# Reading an antibody interface on a STAS-like domain

The target, a STAS-like domain-containing protein from Alphaproteobacteria: MNTVVFSIAKDFSPHPGPRYAKQGANSGESLRQHLMKILRDHPTKLLIDLDGTKGIGSSFLDEAFGGLVRSEHMSKNDLLNCFEFRSTLDPSYIVEIIDSINRAEPAATH

The starting antibody Fv: VH: QVQLVQSGAEVKKPGSSVKVSCKASGGTLRLYIISWVRQAPGQGLEWMGGIVPMLGVTNYAQKFQGRVTITADESTSTAYMELSSLRSEDTAVYYCARGTLFLNLGFDIWGQGTMVTVSS VL: DIQMTQSPSTLSASVGDRVTITCRASRDISSYLAWYQQKPGKAPKLLIYLASSLQSGVPSRFSGSGSGTEFTLTISSLQPDDFATYYCQQQYRRLLLTFGGGTKVEIK

Predicted complex (target, then binder):
Amino acid sequence: MNTVVFSIAKDFSPHPGPRYAKQGANSGESLRQHLMKILRDHPTKLLIDLDGTKGIGSSFLDEAFGGLVRSEHMSKNDLLNCFEFRSTLDPSYIVEIIDSINRAEPAATH
Amino acid sequence: QVQLVQSGAEVKKPGSSVKVSCKASGGTLRLYIISWVRQAPGQGLEWMGGIVPMLGVTNYAQKFQGRVTITADESTSTAYMELSSLRSEDTAVYYCARGTLFLNLGFDIWGQGTMVTVSS
Amino acid sequence: DIQMTQSPSTLSASVGDRVTITCRASRDISSYLAWYQQKPGKAPKLLIYLASSLQSGVPSRFSGSGSGTEFTLTISSLQPDDFATYYCQQQYRRLLLTFGGGTKVEIK
Repeated sequence: MNTVVFSIAKDFSPHPGPRYAKQGANSGESLRQHLMKILRDHPTKLLIDLDGTKGIGSSFLDEAFGGLVRSEHMSKNDLLNCFEFRSTLDPSYIVEIIDSINRAEPAATH
Repeated sequence: QVQLVQSGAEVKKPGSSVKVSCKASGGTLRLYIISWVRQAPGQGLEWMGGIVPMLGVTNYAQKFQGRVTITADESTSTAYMELSSLRSEDTAVYYCARGTLFLNLGFDIWGQGTMVTVSS
Repeated sequence: DIQMTQSPSTLSASVGDRVTITCRASRDISSYLAWYQQKPGKAPKLLIYLASSLQSGVPSRFSGSGSGTEFTLTISSLQPDDFATYYCQQQYRRLLLTFGGGTKVEIK
């Protein structure tokens, strides 16, 4: 099985925090770095489950997933092949993630 | 109920182009992958390409690279497939289909198909 | 491209028969395989996704199994409505999809 389920609430924190690690615990930056380590250590697909948190800020989502484009230099096609997202209790999180990916610019090319 | 409604049948001459539309009725193209699949008479299903409208990402099967263009207009919930330099072997039924973007649940909704006949 | 080899190409069966159709991927696709049913003049209909998950509204006599490179579709007791052509499809690459060649299930 090449797909790993990663629950933000269970495998990271039920209380996702600010954008950057220097601002506080459980940051979007920290989540992004953790997910990248998983992918580097084990080439796999990640199903990100967003259900079960006490709320997720848009700056957290932007840094965690928009940061994949900006800071980790993933193309949108790479994202489609590496990540799946589930948010049944609040589908608006999926829209926020897509919008964050869409407006992010890779540092090197356009 | 969401339906994918395709444009009507077309008869084309070799060397011309055809553009088939696929409109989502009662729904949207947001959060979906739209694929185009064709089927020549008596033949199997052949994937031509697809688009993720919200991300602006497209890809095409190698066989059609350079001849096919897939686009989408989110404001009208319509996807388009244009095939150029038509040959008689392009005679087929052309389908659009949708699947969810970030949950891989297969293609659950298909258009009714558009017959394209290429003959001199 | 990930090639899908489907067998048999044609299968003759009677109502009540157990029918098994196989599909082989040219590389490991995990469980990212769908099965479709198509009747003449109609668009394909999704039966099974993720190799073994039954689509809503599909009769329980349909089942799928397999992972990696080898997959099967089973119809436990063939019904008159099941005479059709069946296709497997890999969805491991979300924008580089491929179908198997199809299996026509015909009345014996």

The site combines a largely hydrophobic helical surface (Lys76, Leu80, Val95, Ile98) with neighboring strands (Lys45, Glu84, Phe85) and the target's N-terminus. HC and LC mark the antibody's heavy and light chains, each numbered sequentially, and residues without a prefix belong to the target. Nothing here has been assayed: all structures and effects on binding are model predictions. Each variant is compared with the parent sequence, meaning the best design up to that point.

## The rim and the tip of CDR-H3

Mutating HC Arg30 to Ile, in CDR-H1, is disfavored by the calculation. The arginine only grazes Val95 and Asp99, and the isoleucine variant cannot be placed reliably on the target. Such light contact does little to explain the loss.

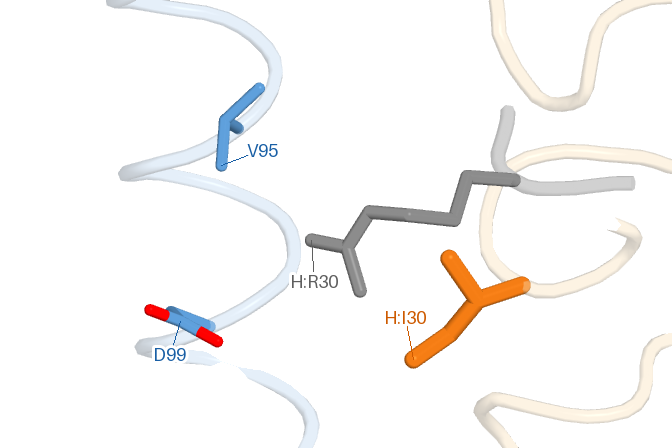
HC Arg30 to Ile near Val95 and Asp99, with the old side chain gray, the new one orange and target residues blue. In every panel, a dashed line is a polar contact in that particular model; the description keeps to bonds found in a majority of the models.

With LC Tyr32 to Phe and LC Arg94 to Phe together, predicted affinity falls. In the parent sequence, LC Tyr32 of CDR-L1 hydrogen-bonds to Thr3 and Glu84 while resting against Lys45 and Glu84, and LC Arg94 of CDR-L3 has a backbone-mediated hydrogen bond with Asn81. The variant's binding mode is uncertain. Phenylalanine lacks tyrosine's hydroxyl, a plausible cost, but either mutation could be responsible.

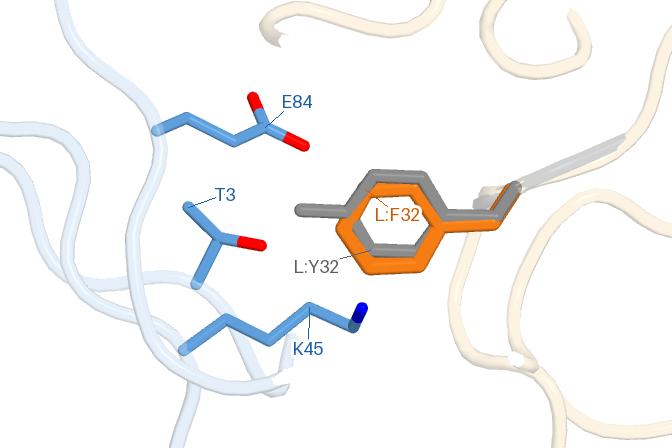
LC Tyr32 to Phe, overlaid on the parent pose, with Thr3, Lys45 and Glu84.

HC Phe102 to Leu, at the tip of CDR-H3, is computed to be strongly unfavorable. The ring lies against Leu80, Phe85 and Ile98, and the residue's backbone pairs with that of Phe85. Leucine yields no dependable complex. Its branched shape may suit this spot poorly, even though it is hydrophobic too.

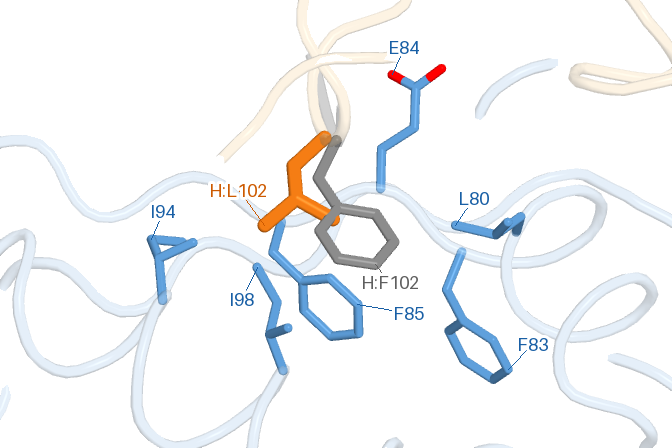
HC Phe102 to Leu among Leu80, Phe83, Glu84, Phe85, Ile94 and Ile98.

Predicted affinity rises when HC Arg30 to Glu is combined with LC Arg93 to Lys. HC Glu30 gives up the arginine's glancing contacts and finds no lasting partner, while LC Lys93 in CDR-L3 brushes Asn81 just as its predecessor does. Elsewhere, HC Phe102 gains Ile94 and HC Leu101 loses Ile98. The contacts offer no clear cause, and neither mutation can be credited alone. Both enter the parent sequence.

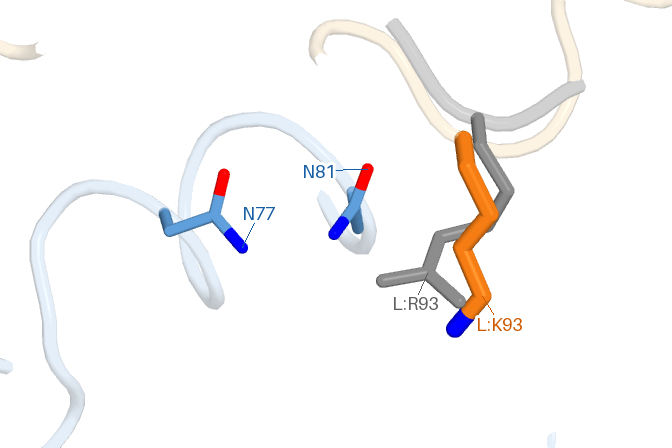
LC Arg93 to Lys beside Asn77 and Asn81.

## The heavy chain over the helices

The calculation strongly disfavors HC Leu55 to Gly in CDR-H2. Leucine sits against Lys76 and Leu80, with a backbone-mediated hydrogen bond to Lys76, whereas the glycine variant has no well-defined placement. Removing the side chain probably uncovers hydrophobic surface and loosens the loop.

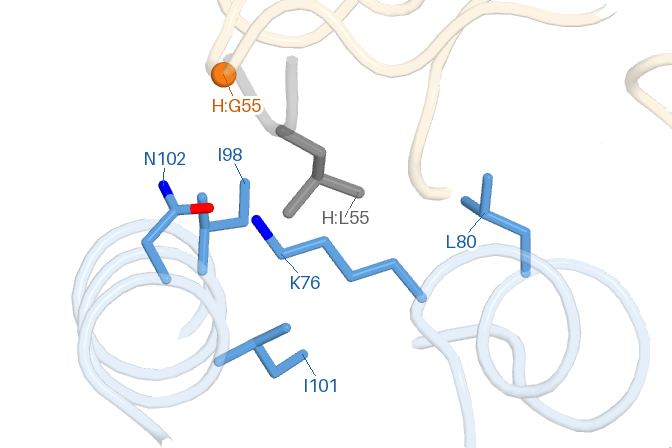
HC Leu55 to Gly, overlaid on the parent pose, with Lys76, Leu80, Ile98, Ile101 and Asn102.

Pairing HC Leu31 to Trp with HC Val57 to Leu makes predicted affinity drop steeply. HC Leu31 in CDR-H1 now only skims Ile94 and Ile98, and HC Val57 in CDR-H2 leans on Lys76. The model cannot settle on a complex for the double mutant. Both replacements are larger, so crowding is possible at either position.

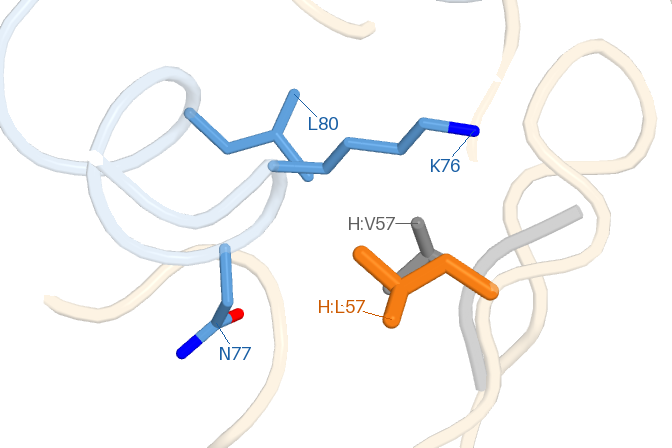
HC Val57 to Leu, overlaid on the parent pose, with Lys76, Asn77 and Leu80.

HC Phe102 to Ser leaves predicted affinity essentially unchanged. Serine keeps the backbone pairing with Phe85 and the contact with Ile94, but gives up the ring's packing against Phe85 and Ile98. Meanwhile HC Met54 picks up Asp99, and HC Leu55 picks up Ile98 and Asn102. The hydrogen bonds from HC Leu55 to Lys76 and from LC Tyr32 to Glu84 disappear, as does a contact between LC Arg94 and Leu80.

A ring is therefore dispensable here, perhaps because the backbone bond survives and CDR-H2 compensates. Leucine's result, obtained in an earlier parent, then looks more like poor fit than lost aromaticity. The parent sequence keeps HC Phe102.

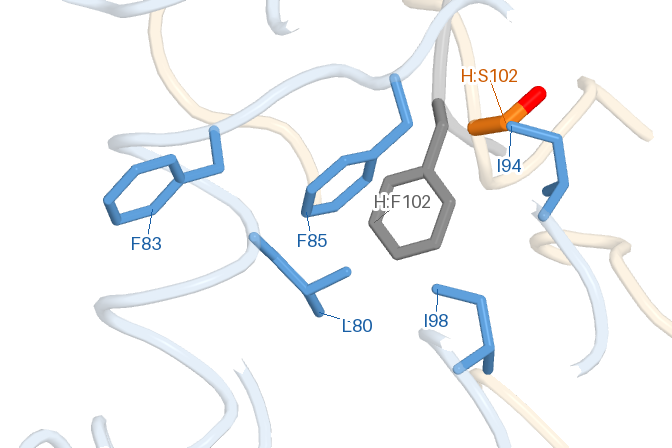
HC Phe102 to Ser among Leu80, Phe83, Phe85, Ile94 and Ile98.

Changing HC Val52 to Glu in CDR-H2 is computed to be highly unfavorable. Valine makes only marginal contact with Leu80, and glutamate leaves the docking unresolved. A carboxylate beside this hydrophobic surface may shed water without finding a partner, or it may disturb the loop itself.

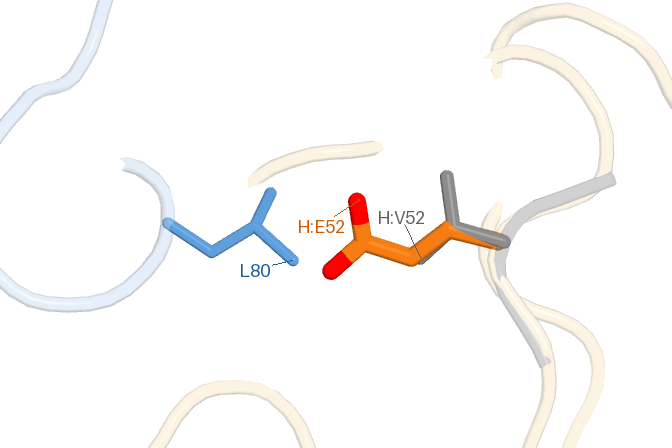
HC Val52 to Glu, overlaid on the parent pose, next to Leu80.

For HC Val57 to Phe, predicted affinity falls sharply. Valine's contact with Lys76 gives way to a complex the model cannot define. This mutation is made alone, suggesting that the position has little room for a ring.

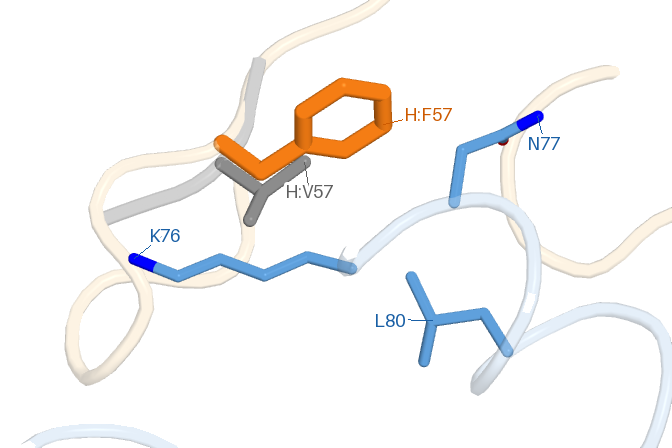
HC Val57 to Phe near Lys76, Asn77 and Leu80.

## CDR-L1 and the heavy-chain loops

LC Ser30 to Leu, in CDR-L1, is favored by the calculation. Serine hydrogen-bonds to the backbone of Met1, and leucine trades that for packing against Met1 and Lys45. Methionine and the hydrocarbon stem of lysine both offer nonpolar surface, and covering it may be worth more than a hydrogen bond at a chain end.

The heavy chain adjusts too. HC Leu55 gains Asn102 but loses its bond to Lys76, HC Leu101 regains Ile98, and HC Phe102 loses its packing against Phe85 and Ile98. LC Leu30 is carried forward.

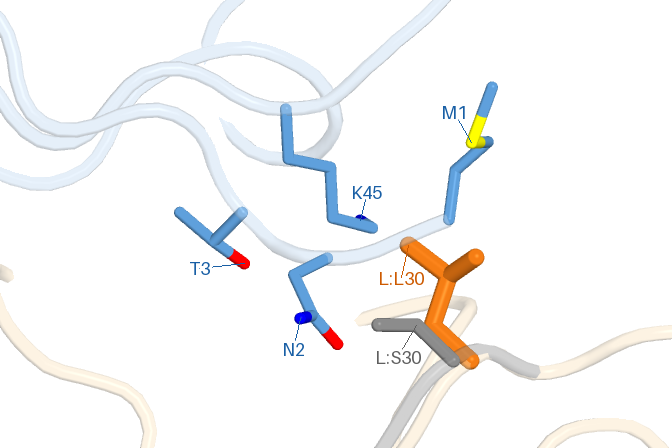
LC Ser30 to Leu with Met1, Asn2, Thr3 and Lys45.

Replacing HC Leu101 with His in CDR-H3 is strongly disfavored by the calculation. Leucine spans Leu80 and Ile98, and no trustworthy pose emerges with histidine. A polar imidazole is probably a poor match for these aliphatic partners.

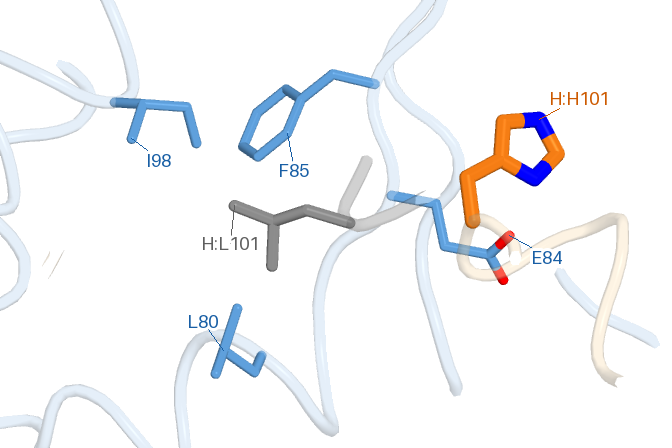
HC Leu101 to His, overlaid on the parent pose, with Leu80, Glu84, Phe85 and Ile98.

HC Val57 to Tyr brings a large fall in predicted affinity. As with phenylalanine, the contact with Lys76 is replaced by an uncertain binding mode, and the hydroxyl offers no rescue. Every larger residue tried here fares badly, which fits a size limit, although leucine appears only in a double mutant.

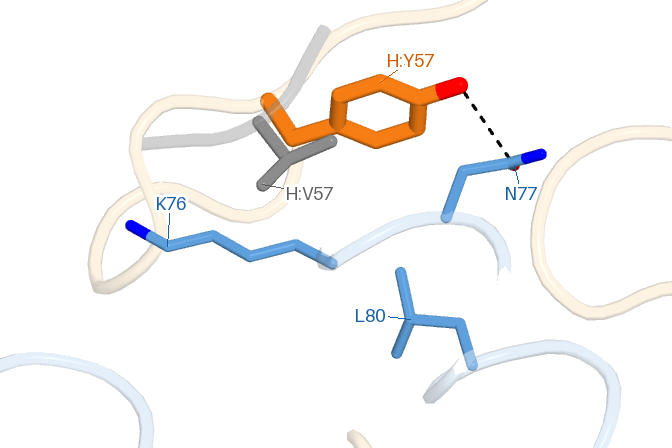
HC Val57 to Tyr near Lys76, Asn77 and Leu80.

## Along the strands

The combination of HC Leu101 to Ser and LC Tyr92 to Phe is computed to be very unfavorable. HC Leu101 covers Leu80 and Ile98, while LC Tyr92 of CDR-L3 lies against Lys45 and shares a backbone-mediated hydrogen bond with it. The variant is not docked convincingly. A cost from serine would agree with the histidine result, but the lost tyrosine hydroxyl may also matter.

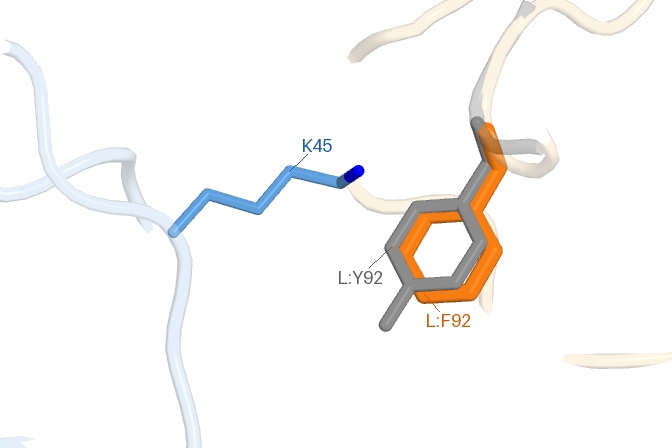
LC Tyr92 to Phe, overlaid on the parent pose, beside Lys45.

Predicted affinity drops heavily with HC Asn104 to Phe plus LC Tyr32 to Ala. Both original residues engage Glu84: HC Asn104 of CDR-H3 through a backbone-mediated hydrogen bond, and LC Tyr32 through a hydrogen bond of its own. The tyrosine also bonds to Thr3 and rests against Lys45. No reliable arrangement is found for the variant. Making this polar corner nonpolar may leave Glu84 unsatisfied, though the effects cannot be separated.

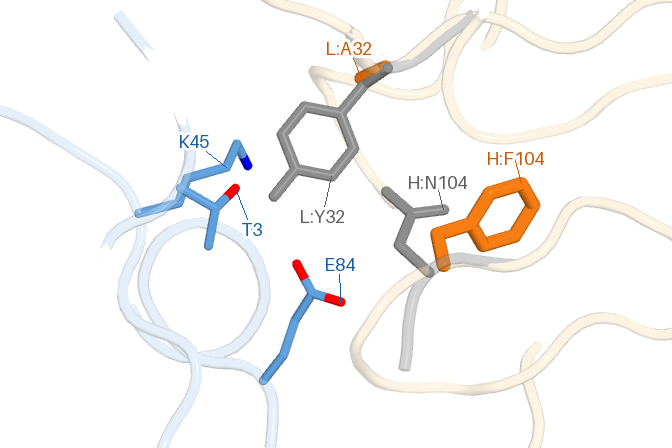
LC Tyr32 to Ala and HC Asn104 to Phe, overlaid on the parent pose, with Thr3, Lys45 and Glu84.

The calculation disfavors LC Leu30 to Phe. Where leucine nestles against Met1 and Lys45, the ring merely grazes Met1 and Pro43. HC Asn104 and LC Tyr32 both lose their hydrogen bonds to Glu84. HC Leu55 returns to Lys76 at the expense of Asn102, and HC Phe102 regains Phe85, but these gains apparently do not compensate. Shape seems to matter here along with hydrophobicity.

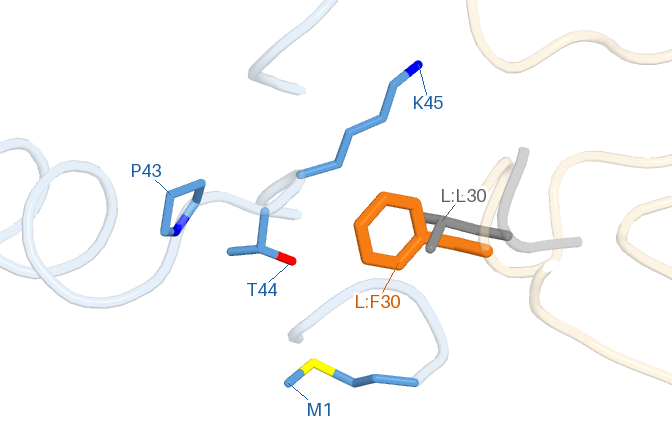
LC Leu30 to Phe with Met1, Pro43, Thr44 and Lys45.

HC Phe102 to Tyr is computed to be favorable. Tyrosine retains the backbone pairing with Phe85 and the contact with Ile94, and it restores packing against Phe85. No hydrogen bond is seen for the new hydroxyl, so better seating of the ring is the likelier explanation. The mutation is kept.

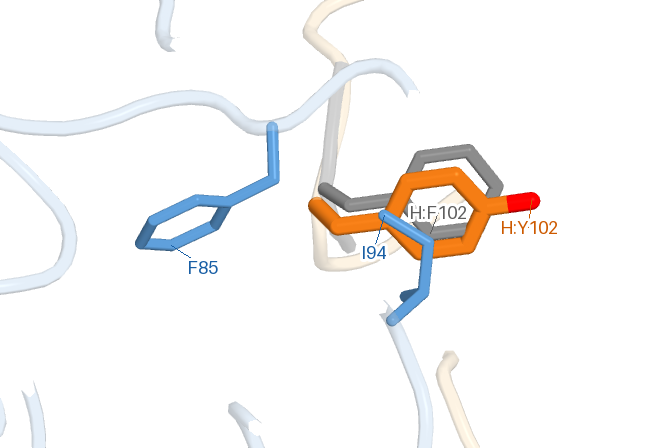
HC Phe102 to Tyr against Phe85 and Ile94.

## What the target wants

The best design overall carries HC Arg30 to Glu, HC Phe102 to Tyr, LC Ser30 to Leu and LC Arg93 to Lys. Its predicted affinity is far above that of the start, and its interface is modelled with confidence.

Its sequence: VH: QVQLVQSGAEVKKPGSSVKVSCKASGGTLELYIISWVRQAPGQGLEWMGGIVPMLGVTNYAQKFQGRVTITADESTSTAYMELSSLRSEDTAVYYCARGTLYLNLGFDIWGQGTMVTVSS VL: DIQMTQSPSTLSASVGDRVTITCRASRDILSYLAWYQQKPGKAPKLLIYLASSLQSGVPSRFSGSGSGTEFTLTISSLQPDDFATYYCQQQYKRLLLTFGGGTKVEIK

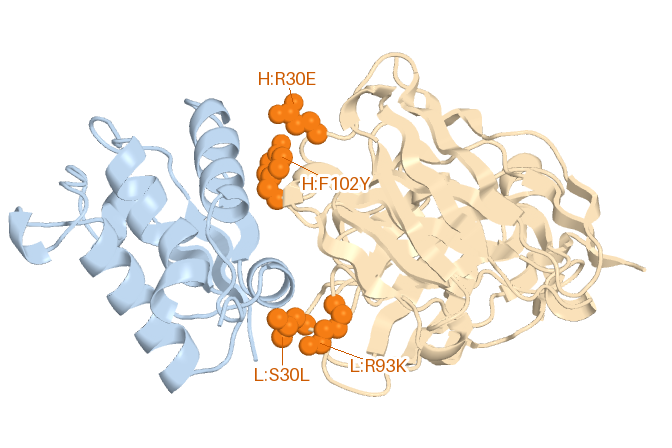
The final complex, with the target pale blue, the antibody pale orange and side chains that differ from the start as orange spheres.

Over the helices, the predictions favor aliphatic side chains: HC Leu55 against Leu80, Ile101 and Asn102, HC Leu101 across Leu80 and Ile98, and a compact HC Val57 at Lys76. HC Leu31 and HC Met54 add cover for Ile98. They disfavor glycine at HC 55, histidine at HC 101, glutamate at HC 52 and aromatic rings at HC 57.

At HC 102, the backbone pairing with Phe85 persists in every well-defined complex. Tyrosine is preferred there, serine is tolerated and leucine is disfavored.

Along the strands, the predictions favor keeping the polar contacts of LC Tyr32 with Thr3 and Glu84, HC Asn104 with Glu84, LC Tyr92 with Lys45 and LC Arg94 with Asn81, although that evidence comes from double mutants. Near Met1, they prefer leucine at LC 30 to serine or phenylalanine. At the rim, they favor HC Glu30 and LC Lys93 as a pair, and disfavor isoleucine at HC 30.